# Side-chain swaps in a minibinder against a DUF2442 domain protein

This site posed a problem of mixed chemistry. A binder had to cover an alanine-rich helix and an exposed proline–phenylalanine loop while also accommodating the acidic and basic side chains beside them. The target was a DUF2442 domain-containing protein from a Betaproteobacteria bacterium, possibly a single domain of it. Nothing was assayed, and all structures and effects on binding were model predictions.

Target sequence: MSEQNEIKLTEEMLAKAAAAGEKELERPRAIAVRYNAERVRLVIALVSGAMLDIPLPMTERLANASERERSVMALAPFGLGTHWPLIDEDLYVPRLVERYTASVIGLAAS

Starting binder, 71 residues: SRLEKLIELLNDPNSTKEELAEEIEKLLEEMRETGDTRMQVVLFRARMDLGPSIPPDEVEEVKAYLRDILN

Computed backbone of the complex, before any changes:
Amino acid sequence: MSEQNEIKLTEEMLAKAAAAGEKELERPRAIAVRYNAERVRLVIALVSGAMLDIPLPMTERLANASERERSVMALAPFGLGTHWPLIDEDLYVPRLVERYTASVIGLAAS
Amino acid sequence: SRLEKLIELLNDPNSTKEELAEEIEKLLEEMRETGDTRMQVVLFRARMDLGPSIPPDEVEEVKAYLRDILN
């Protein structure tokens, strides 16, 4: 009789996911992303209308990537992240926004 | 089911970020036809944080986030 357990778990999952998903969709999300190779910068246009222009985050895969690999980018679903298909790398946009703004304003954490 | 397998991994202190990411991707593939959009957002958010260079304490934060929703 696992049907009822799965149904109950699924219903609770959907209820909790609805709340969590709404919160995620209210956070900074991208509508466009670009790589500026001349300055080695990641440029993100946010749903809010703000633009984030930051140094390319140097993860292991991005640090070792060619300029062409870095330049081939796509938006992740819902604008939650930036995806580099040639190196299978993803970065979560709200975290980039948080890290960049904390760095600019002197680590005002929380 | 894939959901049960993901929950098993979330409760396993020894599961790796690679195991988690793979199972999340499989679940997202299953959900493409019938999944709730808000659940998909949750899973994509979690998947984005399981990149190659994530430190162990951030993996535990992702696990805790998902456990709170799925358990």

The binder faced the target mainly with helix 3, the following loop and helix 4. In each round, a script made one or more swaps in the running best, initially the starting binder.

## Round 1: S53→A, I69→Y, L70→F

Binder S53, in the loop, grazed target T59 and E60. In helix 4, I69 lay against target K16, A17 and A20, and L70 against M13. Together the swaps were predicted to make binding worse and were discarded. The variant could not be placed reliably. Aromatic rings may have crowded the target helix, though no swap was tested alone.

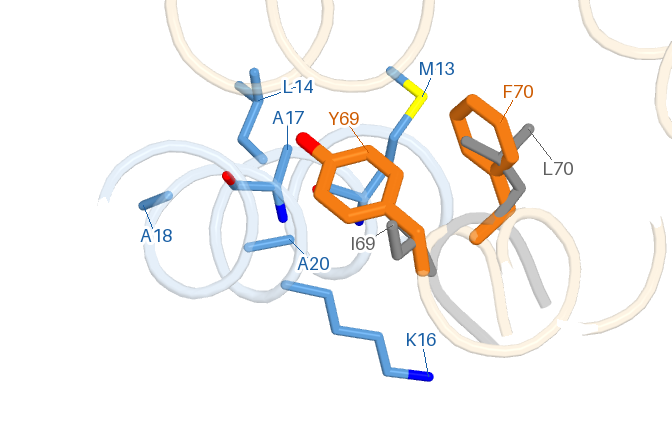
I69→Y and L70→F near target M13, K16, A17 and A20, with the variant overlaid on the earlier pose (old side chains gray, new ones orange, target residues blue). Dashes in these pictures mark polar contacts in a single prediction; a bond that most other predictions lack is treated as absent in the text.

## Round 2: R45→Y

Binder R45, in helix 3, rested on target Y92 and formed a salt bridge with E24, despite the nearby positive charges of target R27 and R95. The swap weakened predicted binding and was dropped. No dependable pose emerged, but tyrosine could not have supplied the charge that paired with E24.

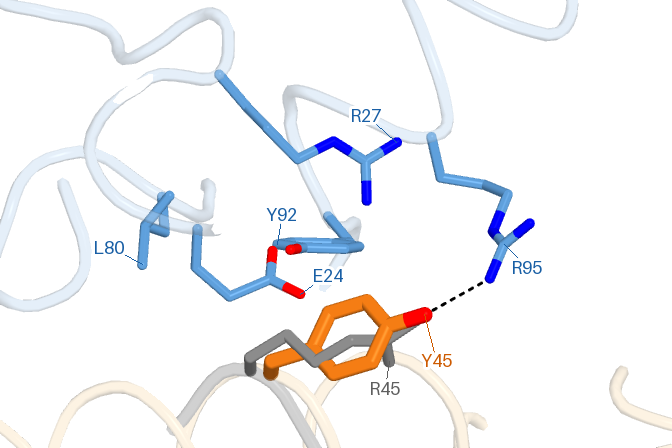
R45→Y among target E24, R27, Y92 and R95.

## Round 3: L3→N, D68→L, I69→D

Binder L3, in helix 1, touched target M13. D68 made a backbone hydrogen bond to target K16, and I69 covered K16, A17 and A20. Relative to the running best, this variant reduced modelled binding and was set aside. Its placement was uncertain. Polar replacements for L3 and I69 plausibly suited these largely nonpolar contacts poorly.

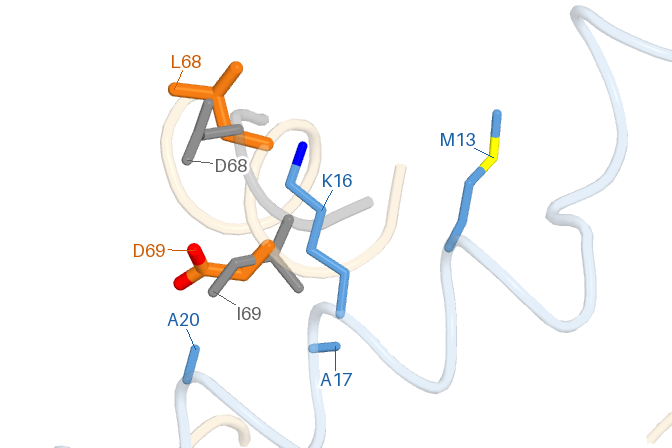
I69→D and D68→L beside target M13, K16, A17 and A20.

## Round 4: R47→M, E58→F

Binder R47, in helix 3, only brushed target D90, while E58, in helix 4, formed a salt bridge with target R99. The pair left predicted affinity far lower and was rejected. There was no trustworthy pose. Each swap removed a charge complementary to its target neighbour, which may explain the drop.

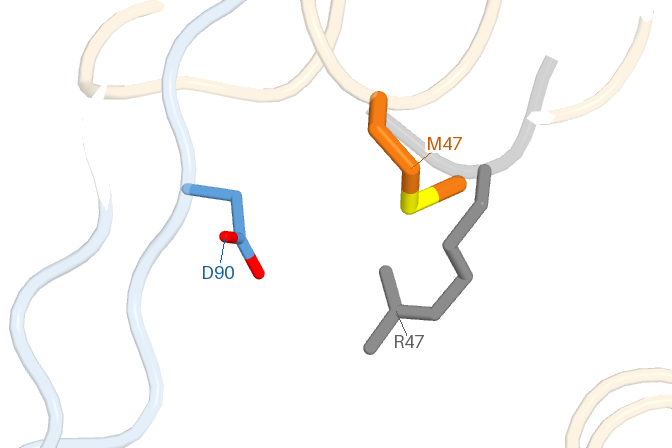
R47→M near target D90, with the variant overlaid on the earlier pose.

## Round 5: R38→G, M48→H

In helix 3, binder R38 leaned on target A18, and M48 contacted target A76, G81, D90 and Y92. This variant was computed to bind more strongly and became the running best. G38 skimmed target A17, A18 and G21, while H48 sat against D90 and Y92. Histidine's polar ring may have suited an aspartate and tyrosine better than methionine did, although this round could not separate the swaps.

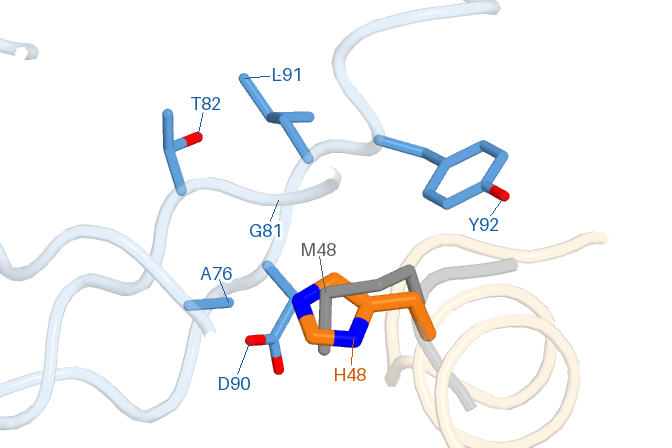
M48→H with target A76, G81, D90 and Y92.

## Round 6: R2→D, V41→I, D49→M

Binder R2, in helix 1, had no persistent target contact. In helix 3, V41 nestled against target G21, E24, L25 and F78, and D49 formed a salt bridge with target R95. The swaps were predicted to make the design bind better and were kept.

D2 stayed clear of the target, I41 retained valine's partners, and M49 traded the salt bridge for packing on target Y92. Binder L27 and H48 also reached target I7 and A76, respectively. Isoleucine may have filled the space over the target's glycine more fully, but the gain belonged to the set.

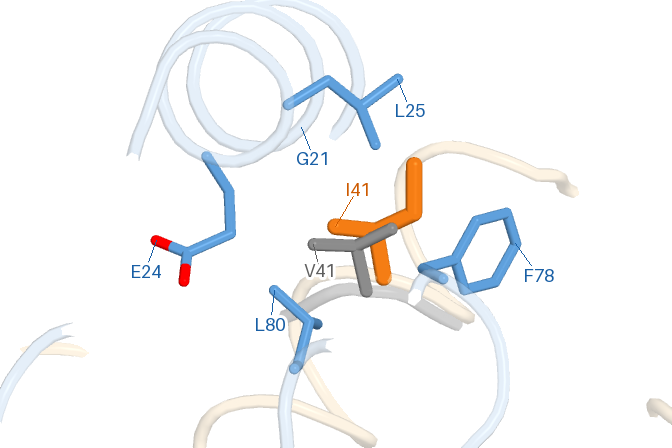
V41→I against target G21, E24, L25 and F78.

## Round 7: S53→Q

Binder S53 now rested on target T59 and hydrogen-bonded to E89. Glutamine greatly weakened modelled binding and was not kept. The complex had no convincing arrangement. The longer side chain probably could not reproduce serine's short-range hydrogen bond without displacing the loop.

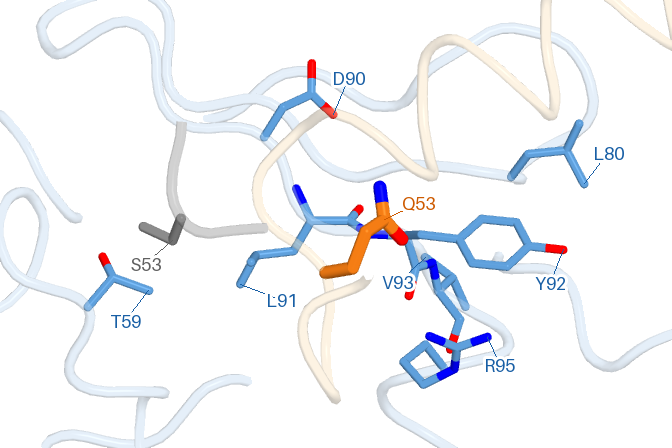
S53→Q near target T59, D90 and Y92, with the variant overlaid on the earlier pose.

## Round 8: N71→Q

Binder N71, the last residue, had no lasting contact with the target. The swap improved predicted binding over the running best and was carried forward. Q71 lightly touched target E12 and K16. An extra methylene may have brought the amide within reach, although such faint contacts were a thin explanation.

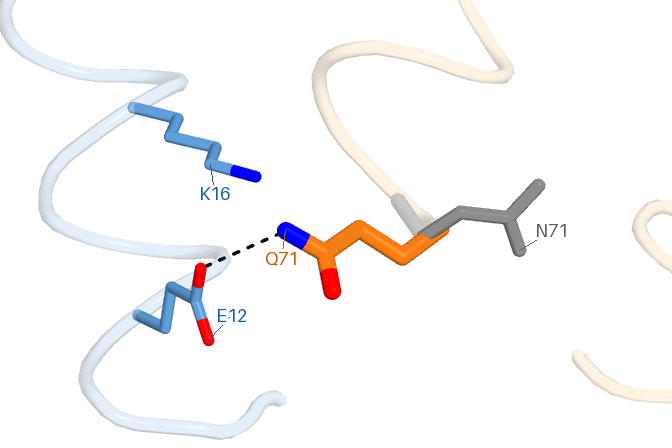
N71→Q near target E12 and K16.

## Round 9: Q40→Y, Q71→Y

Binder Q40, in helix 3, grazed target F78, and Q71 grazed target E12 and K16. With both tyrosines, expected affinity was much lower, and neither was retained. Y40 packed against target P77 and F78, and Y71 made a backbone hydrogen bond to K16. Meanwhile, binder F44 lost target F78 and L3 lost target M13. The new rings may have disturbed existing packing.

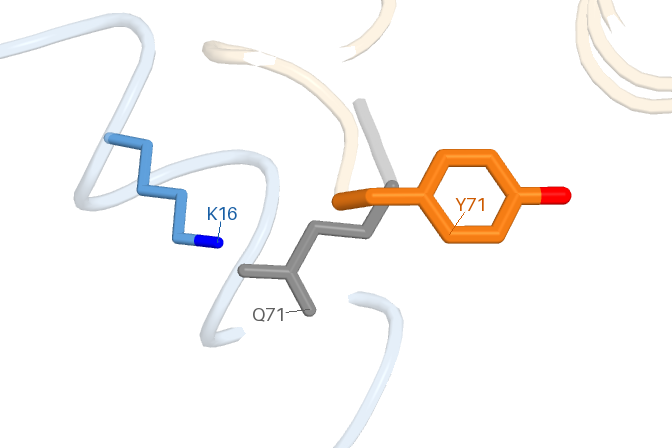
Q71→Y beside target K16, with the old binder overlaid on the new pose.

## Round 10: R67→E

Binder R67, in helix 4, made no steady target contact. The variant was computed to bind far more weakly than the running best and was discarded. E67 did not engage the target either, though binder F44 shifted from target F78 toward A76, L80 and G81, and L3 left target M13. Direct contacts did not explain the loss; the charge reversal may have acted within the binder.

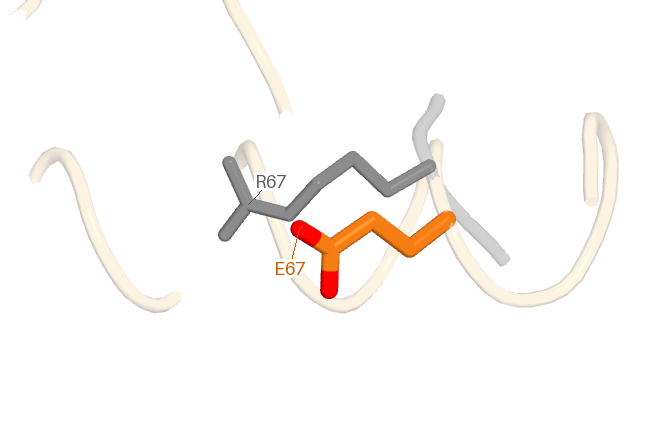
R67→E, with no target residue close enough to be drawn.

## Round 11: G38→R

Binder G38 lay lightly against target A17, A18 and G21. Restoring arginine made essentially no difference to predicted binding, so glycine stayed. R38 formed a salt bridge with target E11 and packed on L14 and A18, while binder D36 lost L14. The position appeared tolerant, suggesting that M48→H had driven the gain in round 5.

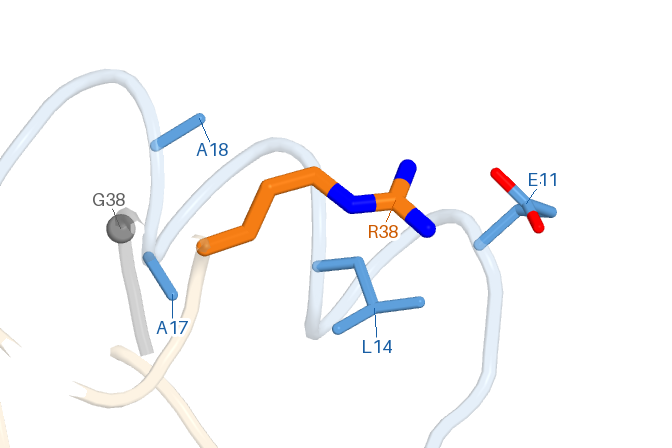
G38→R with target E11, L14, A17 and A18.

## Round 12: M39→T

Binder M39, in helix 3, spanned target L9, M13 and A17. Threonine weakened computed binding and was dropped. T39 reached only L9, and binder L3 also lost target M13. A short, polar side chain was probably a poor cover for this hydrophobic patch.

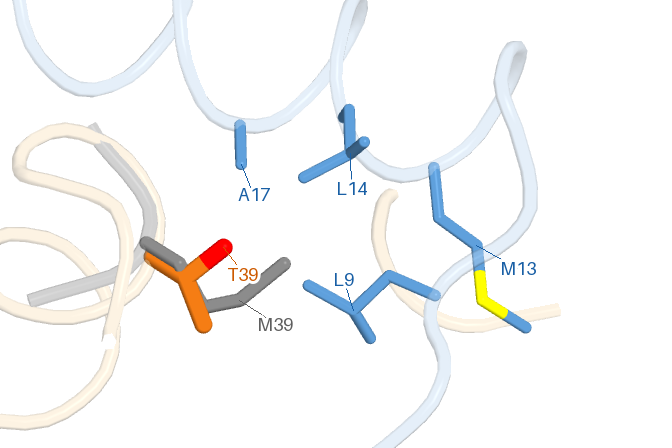
M39→T facing target L9, M13 and A17.

## Round 13: P52→R

Binder P52, in the loop after helix 3, sat against target R61 and E89. The swap sharply reduced predicted binding and was rejected. No reliable pose was found. Arginine may have loosened a turn that proline held rigid, or been repelled by target R61.

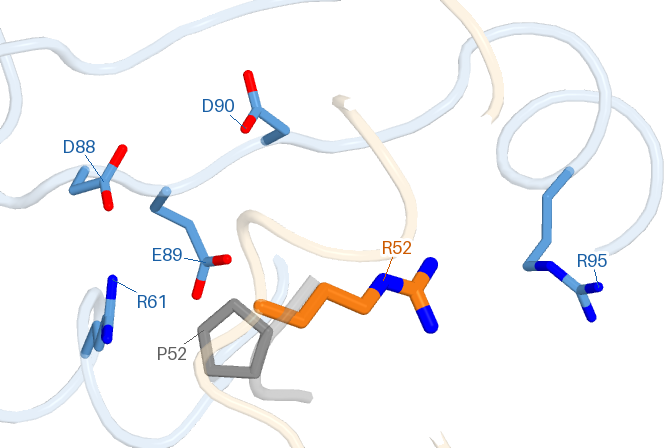
P52→R near target R61, D88, E89 and D90.

## Round 14: D36→Q

Binder D36, in the loop before helix 3, touched target L14. Glutamine seemed to leave modelled affinity about where it was, and aspartate remained. Q36 touched the same leucine, a contact that presumably had no need of a negative charge.

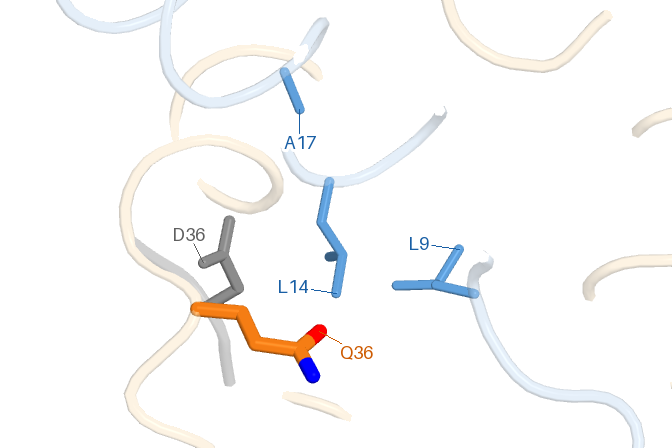
D36→Q beside target L9, L14 and A17.

## Round 15: D36→G, H48→R, E61→D

Binder D36 contacted target L14. H48 by now lay against target A76, G81, D90 and Y92 and hydrogen-bonded to D90, while binder E61, in helix 4, formed a salt bridge with target R95. This variant was predicted to bind more weakly than the running best and was set aside.

G36 and D61 lost steady contact with the target. R48 formed a salt bridge with D90 and reached target L80, but gave up Y92. The new ion pair apparently did not offset the combined losses.

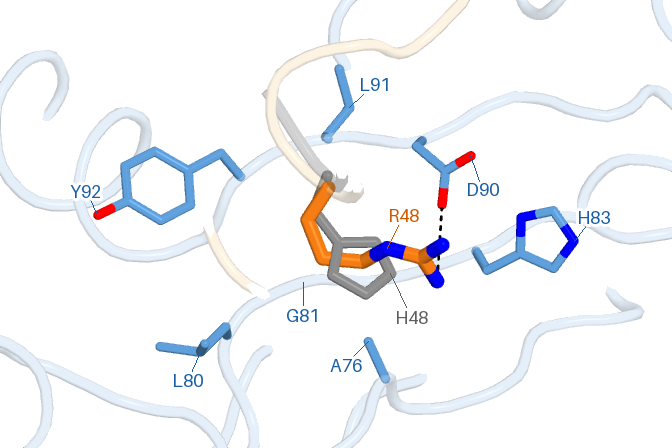
H48→R among target A76, L80, G81, D90 and Y92.

## Round 16: F44→E

Binder F44, in helix 3, packed against target P77 and F78. Glutamate made the design bind better in the model, and this variant became the running best. E44 kept those partners without forming a salt bridge. Binder Q40 settled onto target F78, while M39 lost target L9 and M13. The contacts did not clearly explain the gain, though a slimmer side chain may have eased crowding.

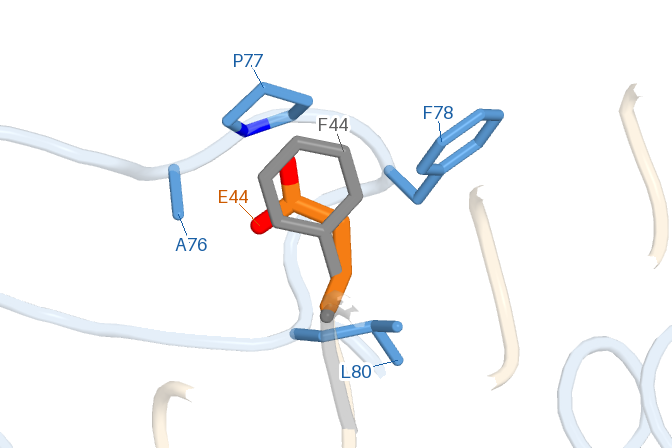
F44→E against target A76, P77, F78 and L80.

## Round 17: R45→V

Binder R45 still lay on target E24 and Y92, with its salt bridge to E24. Valine weakened predicted binding and was not adopted. V45 kept the packing but lost the bridge, and binder E44 and H48 slipped off target P77 and A76, respectively. As with tyrosine, losing the charge seemed to cost more than relieving repulsion from the target's arginines saved.

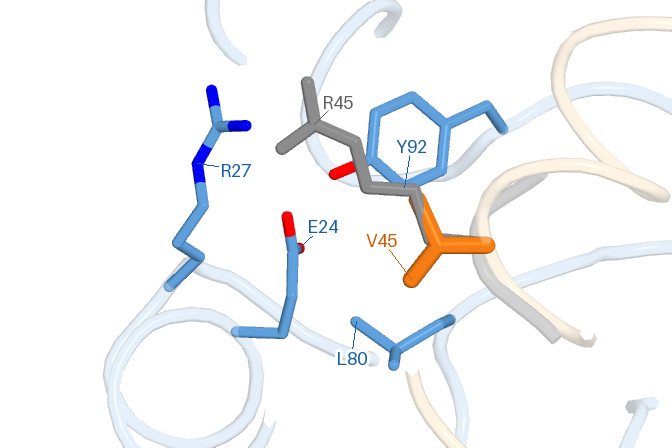
R45→V with target E24, R27 and Y92.

## Round 18: E58→S

Binder E58 formed salt bridges with target R95 and R99. Serine reduced computed binding relative to the running best and was discarded. S58 had no stable target contact. Consistent with round 4, this position appeared to need a negative charge able to reach the arginines.

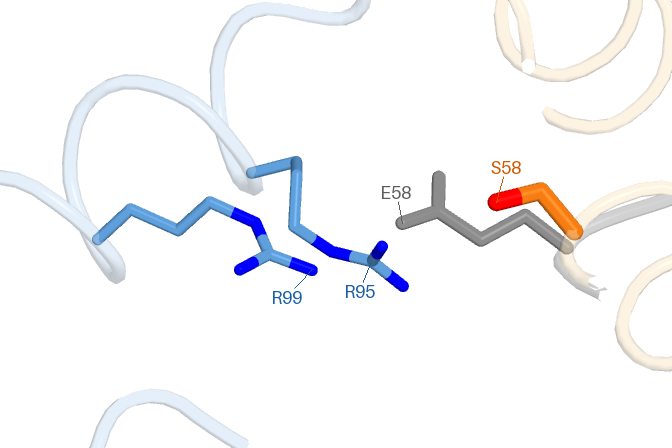
E58→S facing target R95 and R99.

## Round 19: L3→R, S53→G, I69→V

Binder L3 now rested on target I7, K8 and L9. S53 touched target T59 and hydrogen-bonded to E89, and I69 covered target K16 and A17. The swaps left expected affinity lower and were dropped. R3 moved to target M13, G53 only skimmed E89, and V69 retained A17 alone. The lost hydrogen bond and thinner packing could each have contributed.

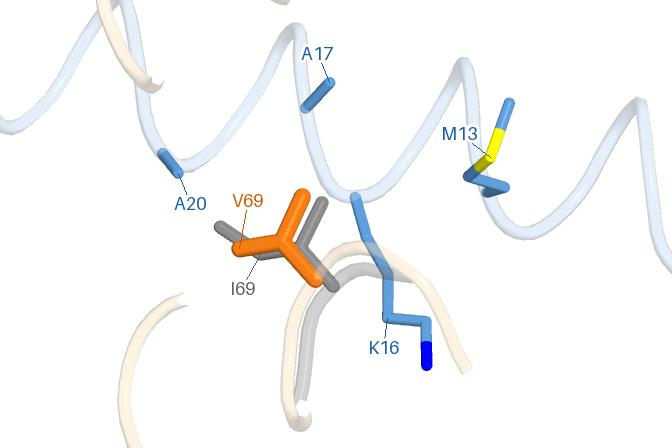
I69→V near target M13, K16, A17 and A20.

## The final design

The best design overall came from round 16 and carried R2→D, R38→G, V41→I, F44→E, M48→H, D49→M and N71→Q. It was predicted to bind far better than the starting binder, with a confidently modelled interface.

Final sequence: SDLEKLIELLNDPNSTKEELAEEIEKLLEEMRETGDTGMQIVLERARHMLGPSIPPDEVEEVKAYLRDILQ

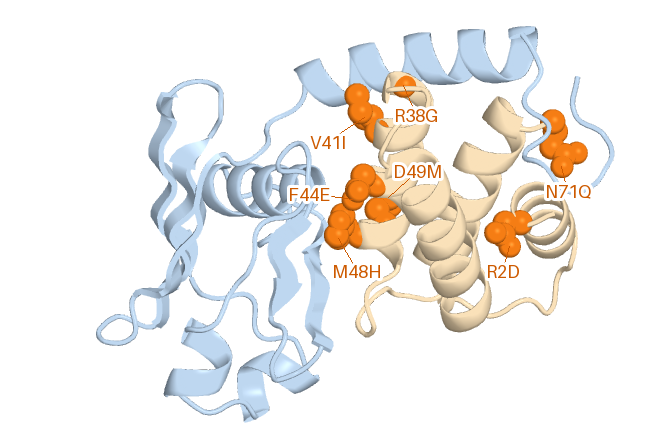
The final complex, with the target pale blue, the binder pale orange and side chains that differ from the start as orange spheres.

## What the predictions favored

Helix 3 carried the core of the interface. The predictions favored aliphatic side chains toward the target's helix: binder M39 and V42 on A17, and I41 between G21, L25 and F78. Binder H48 and M49 shared target Y92, with histidine also hydrogen-bonding to D90. Support for I41 and M49 came only from a combined swap. Beside target P77 and F78, glutamate was preferred to phenylalanine at binder position 44.

Around this core, the predictions favored long, complementary charges: binder R45 for target E24, and binder E58 and probably E61 for the target's R95/R99 patch. The loop did best with compact P52 and S53 against target E89, and the binder's tail with I69, L70 and Q71 along the target's helix. Binder positions 36 and 38 tolerated some variation.

The changes to avoid, according to the models, were neutralizing binder R45 or E58, shortening M39 to threonine, putting long side chains at 52 or 53, and reversing the charge of R67. Every variant that introduced tyrosine or phenylalanine also had weaker predicted binding, though most carried other swaps too.